# Redesigning a minibinder against GreA

The target is transcription elongation factor GreA from Pseudomonadota.

Target sequence: MSVQRYPMTQEGALLIKAELESLKNVERRRIIQAIAESRLLGDLKENAEYHAAKEEQGFIEGRINELEAKLSAAQIIDITSVENDGKVIFGATVTLVRTDLETGDEKIERYKIVGDDEVNIRANKISFNSPLARAIIGKMKKNTVEVNTPSGDIEYYIDQVEYI

Starting binder: MKKKYKELYKKIIKVIDKYSKFYNEDGFAAFEREIALLYLQYLADKEDYLEIFSKQFDKIFNSPEKYKENMKELKEKIIKKINQ

Folding the sequences together gives this model.
């Protein structure tokens, strides 16, 4: 029997638990009531409101099942409790020099490596499953990696690694 | 337009269609996250993501009574990008 672990930050686990609680205690009950009310208003099987509510119910229940499975397999990582030796690991914040190998363009990018449910590009949080994260996890500060993507080949130089 | 982004934008349209039917805060967070995951899968430019989505996500979140209209507007913006 294999056990899959799903890494989460402490903040991410709290957010997932809060989302799950809202789905189970608020959204699930709301949609059940909406379905019941749509039947009373129309009494017709062809009621568009009823069918829309049933579809939303499927979405809500699907999300609940997904989050429960992730929490059941969760491994909570507190990056601030780990001694920083320059290694890129889950929860680390990395500063990268990105070079587009086709054009030679260089950019400095800074990201925190998080779980899929914590991804937020506007907050510079990338998934540990993403091509970039998979390429740099396990590497050390001052290492260089090349990532081959549908968009072309990109080189990343690992300039800084912070456990914050 | 970069041809490599055409497949990304087609996948984005499918995500928009999936989430266009109804709004709630937890569903919106999942919608934004799915779009972000597609950009990360393609290693697409962060500036392209911010240009297309940053204000649109704020508009959608802050005006839930206009959710369907705002999602349609976002879809049309992506379609224009494909056709350029």

Every structure and outcome here is a computed prediction, and no binding was measured.

## Round 1

Binder Y49, in helix 3, rests against target I121. True or false: Y49->R boosts predicted affinity?

Result: False; it falls sharply, and the starting design remains the incumbent, the best so far. No reliable pose emerges. A charged arginine is probably a poor substitute for a ring on this hydrophobic spot.

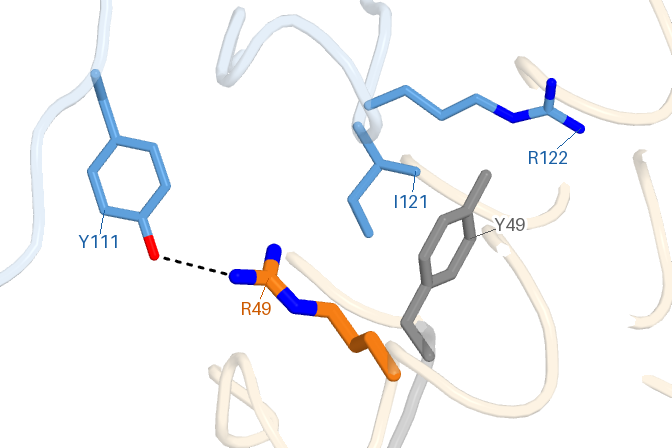
Y49->R near target Y111, I121 and R122, with the old side chain gray, the new one orange and the target's residues blue. Each close-up shows one of several predicted models, with close polar atoms joined by dashes; the discussion ignores those that don't recur across predictions.

## Round 2

Binder loop residue L43 lies against target P131, V147 and T149. Does L43->G leave the target more firmly bound in the model?

Result: Yes, more firmly, and this becomes the incumbent. Glycine only grazes the target, but neighboring Y42 now packs on target P150 and hydrogen-bonds through its backbone to target T149 and S151. Removing the side chain likely lets the main chain settle closer.

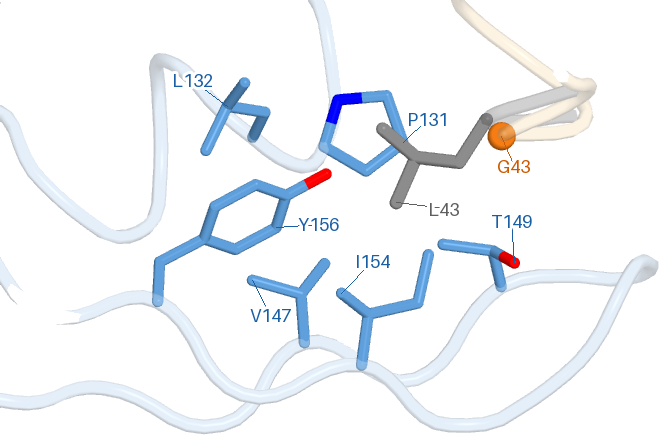
L43->G near target P131, V147 and T149.

## Round 3

Binder R33, in helix 2, forms a salt bridge with target E19 and meets target D117, close to the like-charged R63. Does R33->Y make for a less effective binder in the prediction?

Result: Yes, far less effective, so it is dropped. The model finds no dependable pose. This largely acidic patch probably needs the positive charge.

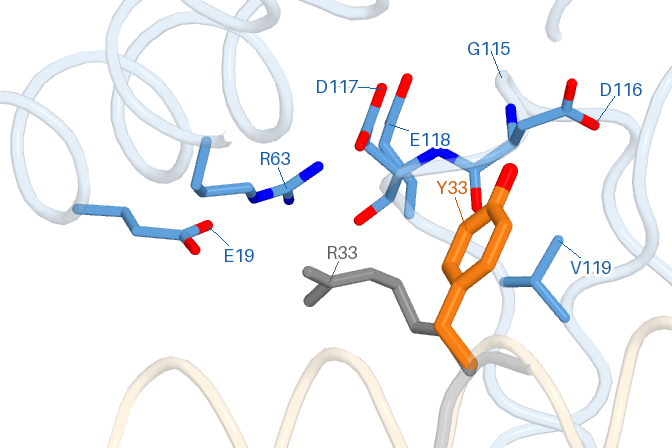
R33->Y, laid onto the earlier pose, near target E19, R63 and D117.

## Round 4

Binder L50 packs against target R122, and the backbone of binder S54 hydrogen-bonds to it. If we make L50->W and S54->D, do we lose predicted affinity?

Result: Yes, it falls, and the incumbent stays. W50 still meets target R122 and D54 forms a salt bridge with it, but binder E32 loses its own bridge there and binder L40 leaves target I121. The new ion pair may merely replace an old one.

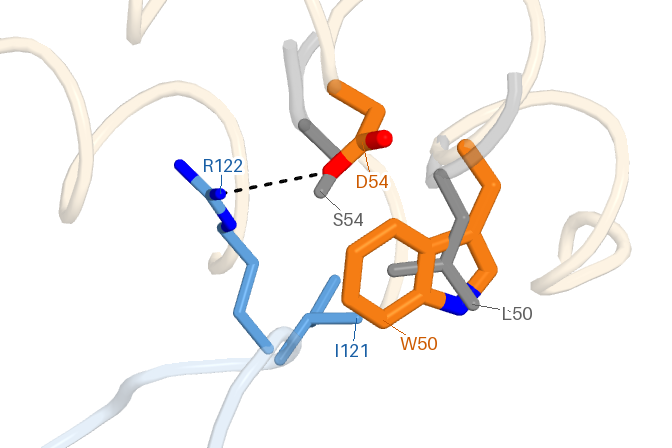
L50->W and S54->D near target I121 and R122.

## Round 5

In binder helix 2, G27 grazes target F59, and Q41 grazes target P131 and P150. Is G27->L with Q41->E a predicted upgrade?

Result: Yes, an upgrade, and both carry forward. L27 packs on target F59, as binder K18 now does, while E41 stays peripheral. Covering the aromatic ring plausibly helps, though neither substitution is tested alone.

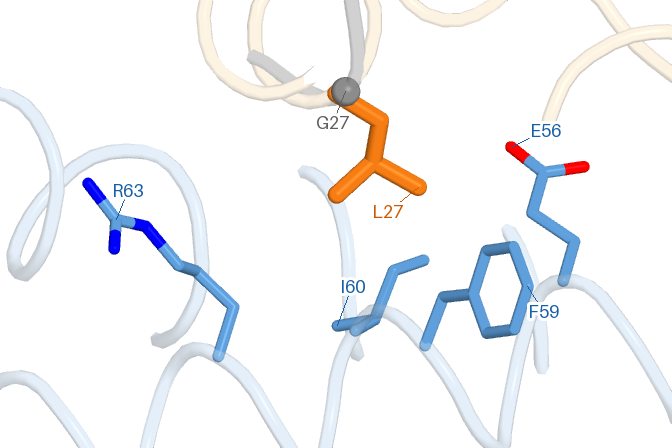
G27->L near target E56, F59, I60 and R63.

## Round 6

Binder K4 and K21 form salt bridges with target D100 and E55, respectively. Binder N24 hydrogen-bonds to target E27 and E56, and binder Y49 rests on target I121. Do K4->L, K21->H, N24->H and Y49->V together compromise predicted binding?

Result: Yes, severely, and all are discarded. L4 moves onto target P150, the histidines hydrogen-bond to target E55 and E27, and V49 still reaches target I121. Losing both salt bridges is a likely cost, but the blame cannot be divided.

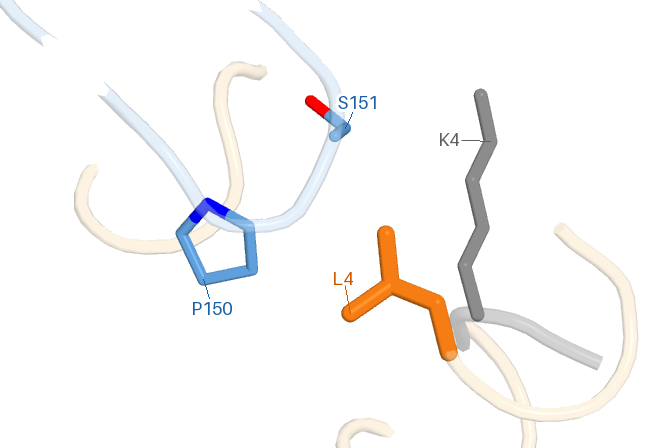
K4->L, with the old binder laid onto the new pose, near target P150 and S151.

## Round 7

Binder I12, in helix 1, has no lasting contact with the target. True or false: I12->V raises predicted affinity?

Result: False; it stays about level, and I12 is kept. Valine makes no contact either, so the missing methyl group probably matters little.

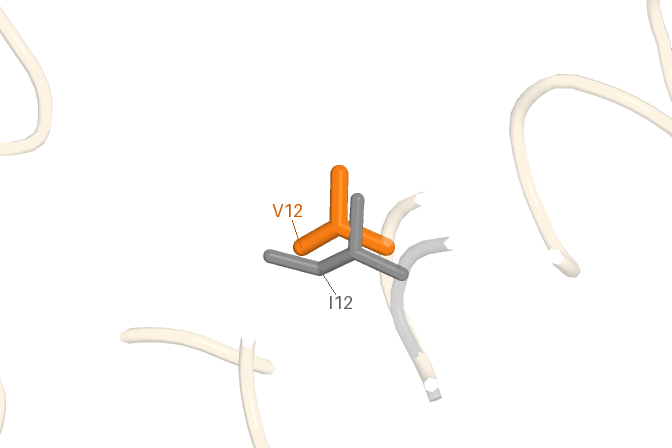
I12->V, with no target residue close enough to draw.

## Round 8

Binder N24 hydrogen-bonds to target E27 and E56, while binder L27 covers target F59. Would you expect a firmer modelled grip with N24->P and L27->A?

Result: No, about as firm, so the incumbent stands. P24 loses the hydrogen bonds and A27 hardly reaches target F59. Binder D26 gains a salt bridge with target R30 and binder K46 meets target Y111, which may compensate.

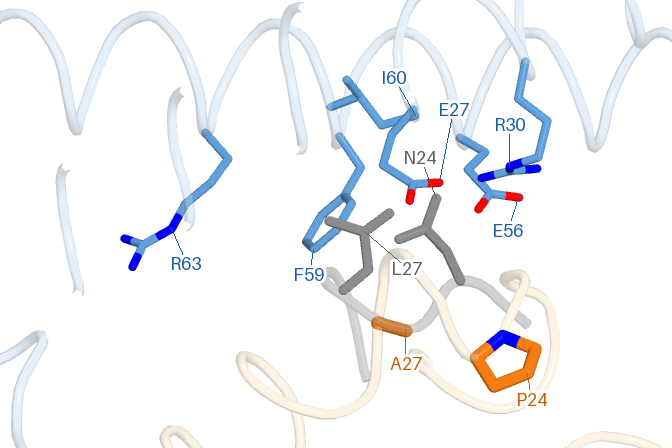
N24->P and L27->A near target E27, R30, E56 and F59.

## Round 9

Binder F22 lies on target E55, E56 and F59, and binder R33 pairs with target E19. Binder E41 skims target P131 and P150, while binder K46 contacts target I121 and N124. Do F22->H, R33->A, E41->K and K46->L make the binder less effective in the model?

Result: Yes, much less, and none is kept. No trustworthy pose appears. Losing R33 may suffice, as in round 3, but the other substitutions could contribute.

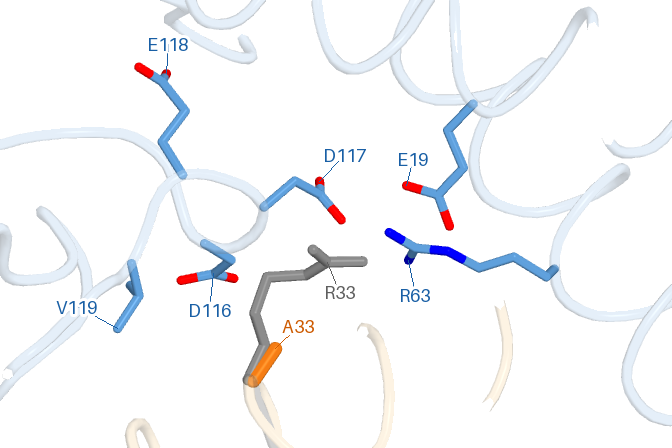
R33->A, laid onto the earlier pose, near target E19, R63 and D117.

## Round 10

Binder K18 touches target F59. Binder Y42 packs on target P150, its backbone bonded to target T149 and S151. Do K18->R and Y42->R cost predicted affinity?

Result: Yes, it falls, and the incumbent holds. R18 still meets target F59, but R42 only brushes the target loop and loses the hydrogen bonds. A ring against proline may help hold that backbone in place.

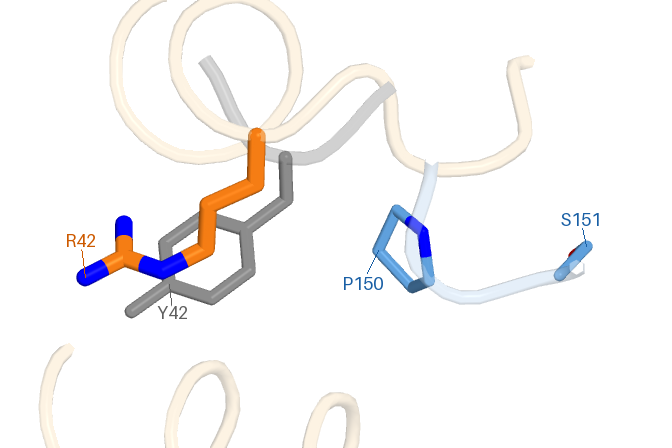
Y42->R near target P150 and S151.

## Round 11

Binder L27 covers target F59, and the backbone of binder G43 hydrogen-bonds to target R98. Binder K14 and K77 make no lasting target contact. Are K14->E, L27->N, G43->Q and K77->L together a predicted upgrade?

Result: No, a downgrade, so they are dropped. N27 stays on target F59, and E14 and L77 remain clear of the target. Q43 packs on target P131 and T149, while binder Y42 loses its contacts with target T149 and P150. A side chain at 43 may push that stretch away.

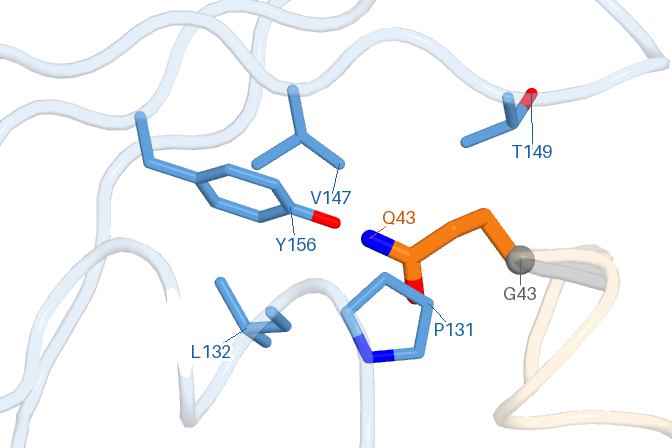
G43->Q near target P131, V147 and T149.

## Round 12

Binder loop residue A44 grazes target S151, and binder S54 hydrogen-bonds to target R122. Do A44->Q and S54->D compromise modelled binding?

Result: Yes, and the incumbent remains. D54 again forms a salt bridge with target R122, but Q44 finds no partner and binder Y42 loses backbone bonds to target T149 and S151. The larger residue may disturb the loop, although S54->D has now featured in two losses.

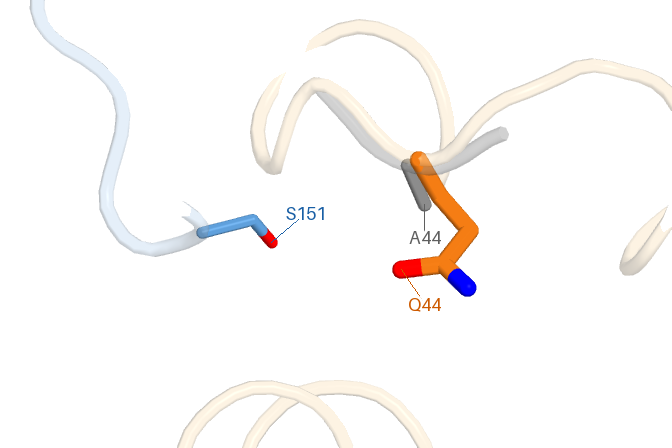
A44->Q near target S151.

## Round 13

Binder L27 covers target F59, and binder L40 nestles against target V119, I121 and I126. Binder E47 pairs with target K107, and binder L50 rests on target R122. True or false: L27->I, L40->V, E47->A and L50->Q boost predicted affinity?

Result: False; it drops steeply, and all are rejected. I27 adds contact with target I60, but V40 trades the hydrophobic cluster for target S130, A47 loses the salt bridge and Q50 lets go. These combined losses probably outweigh the gain.

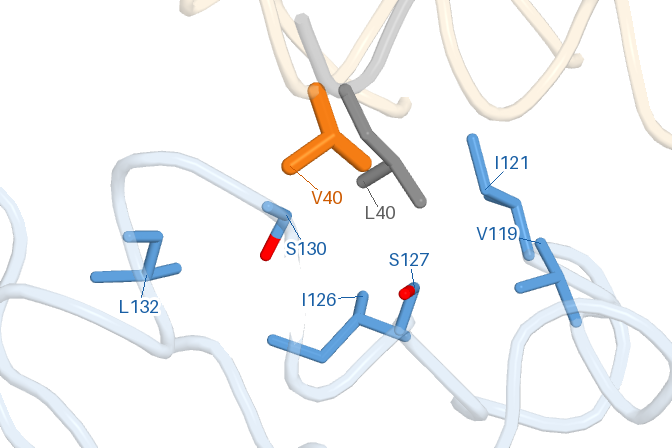
L40->V near target V119, I121, I126 and S130.

## Round 14

Binder D26 contacts target S22 and L23, close to the like-charged E27. Binder L27 covers target F59, while binder K14 and F61 have no lasting target contact. Do K14->E, D26->Y, L27->M and F61->I give a firmer predicted hold?

Result: Yes, firmer, making a new incumbent. Y26 spreads across target E19, S22, L23, E27 and F59, keeping the hydrogen bond to S22. M27 stays on target F59 as binder K18, Y19 and F22 leave it, and E14 and I61 remain off the interface. Replacing a repelled charge with a broad ring is the likeliest benefit, though it is not isolated.

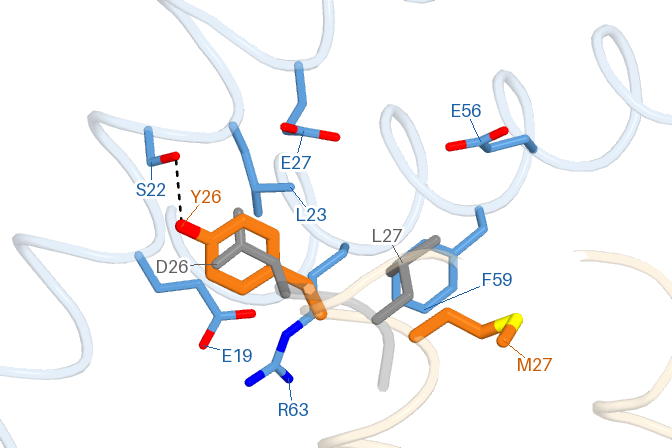
D26->Y and L27->M near target E19, S22, L23, E27 and F59.

## Round 15

Binder F22 lies on target E55 and E56, and binder L37 skims target D116, V119 and S127. Binder K46 contacts target I121 and N124, and binder E47 pairs with target K107. Do F22->M, L37->F, K46->P and E47->M make the binder less effective in the prediction?

Result: No; it is about equally effective, and the incumbent stays. M22 meets target A52 and E56, F37 packs on target D116 and V119, and P46 shifts to target E109. M47 loses the salt bridge. New packing may offset the lost polar contacts.

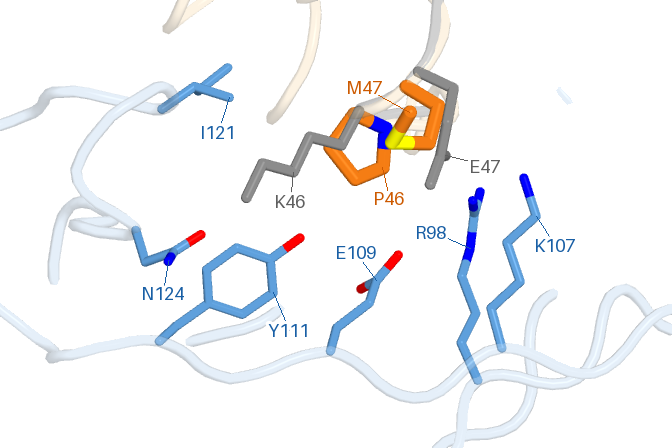
K46->P and E47->M near target K107, E109, I121 and N124.

## Round 16

Binder N24 hydrogen-bonds to target E27 and E56, and the backbone of binder G43 to target R98. With N24->Y and G43->E, do we lose predicted affinity?

Result: Yes, heavily, and neither is kept. Y24 packs on target L23 and E27, while E43 hydrogen-bonds to target L132 and Y156. However, binder K4 loses its salt bridge to target D100, and binder Y26 its hydrogen bond to target S22. The added bulk seems to shift the whole binder.

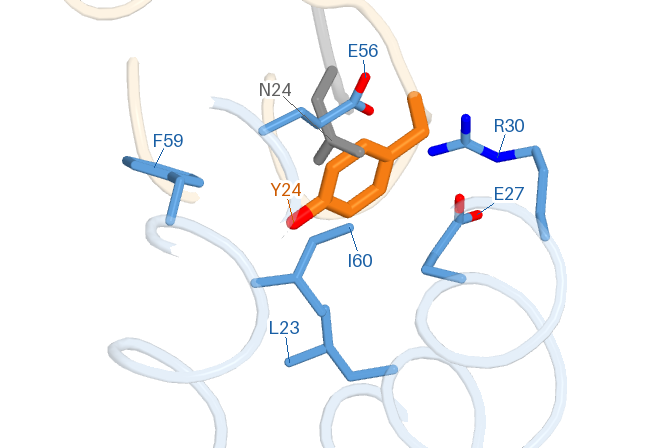
N24->Y near target L23, E27 and E56.

## What GreA wants from a binder

The best design comes from round 14. It carries K14->E, D26->Y, G27->M, Q41->E, L43->G and F61->I, and is predicted to bind far better than the start, with a confidently modelled interface.

Final binder: MKKKYKELYKKIIEVIDKYSKFYNEYMFAAFEREIALLYLEYGADKEDYLEIFSKQFDKIINSPEKYKENMKELKEKIIKKINQ

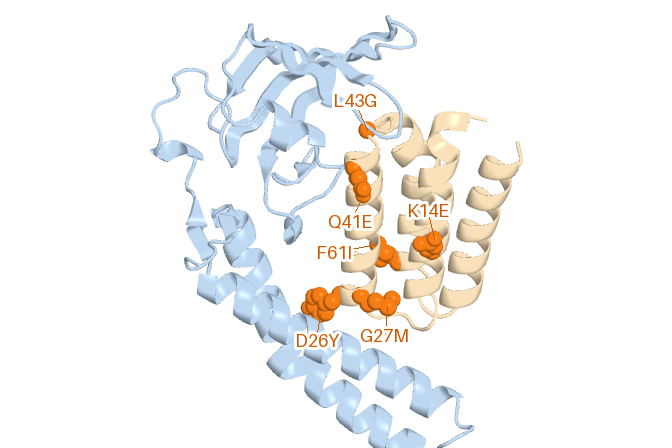
The final complex, with the target pale blue, the binder pale orange and side chains that differ from the start as orange spheres.

Along the target's helices, the predictions favor tyrosine at binder position 26, a nonpolar residue at 27 beside target F59, and arginine at 33 near target D117. Around target I121 and I126, they favor retaining binder L40 and Y49. At the target's T149 to S151 loop, they favor binder Y42 followed by glycine, which seems to permit close backbone bonding.

Salt bridges line the interface, from binder K4 to target D100, K21 to target E55, D45 to target R98 and K107, and D58 to target R122. The predictions argue against a side chain at binder 43, arginine at 49 and removing R33. Less certainly, since the substitutions come in groups, they also disfavor shortening L40, replacing Y42, enlarging A44 and placing aspartate at 54.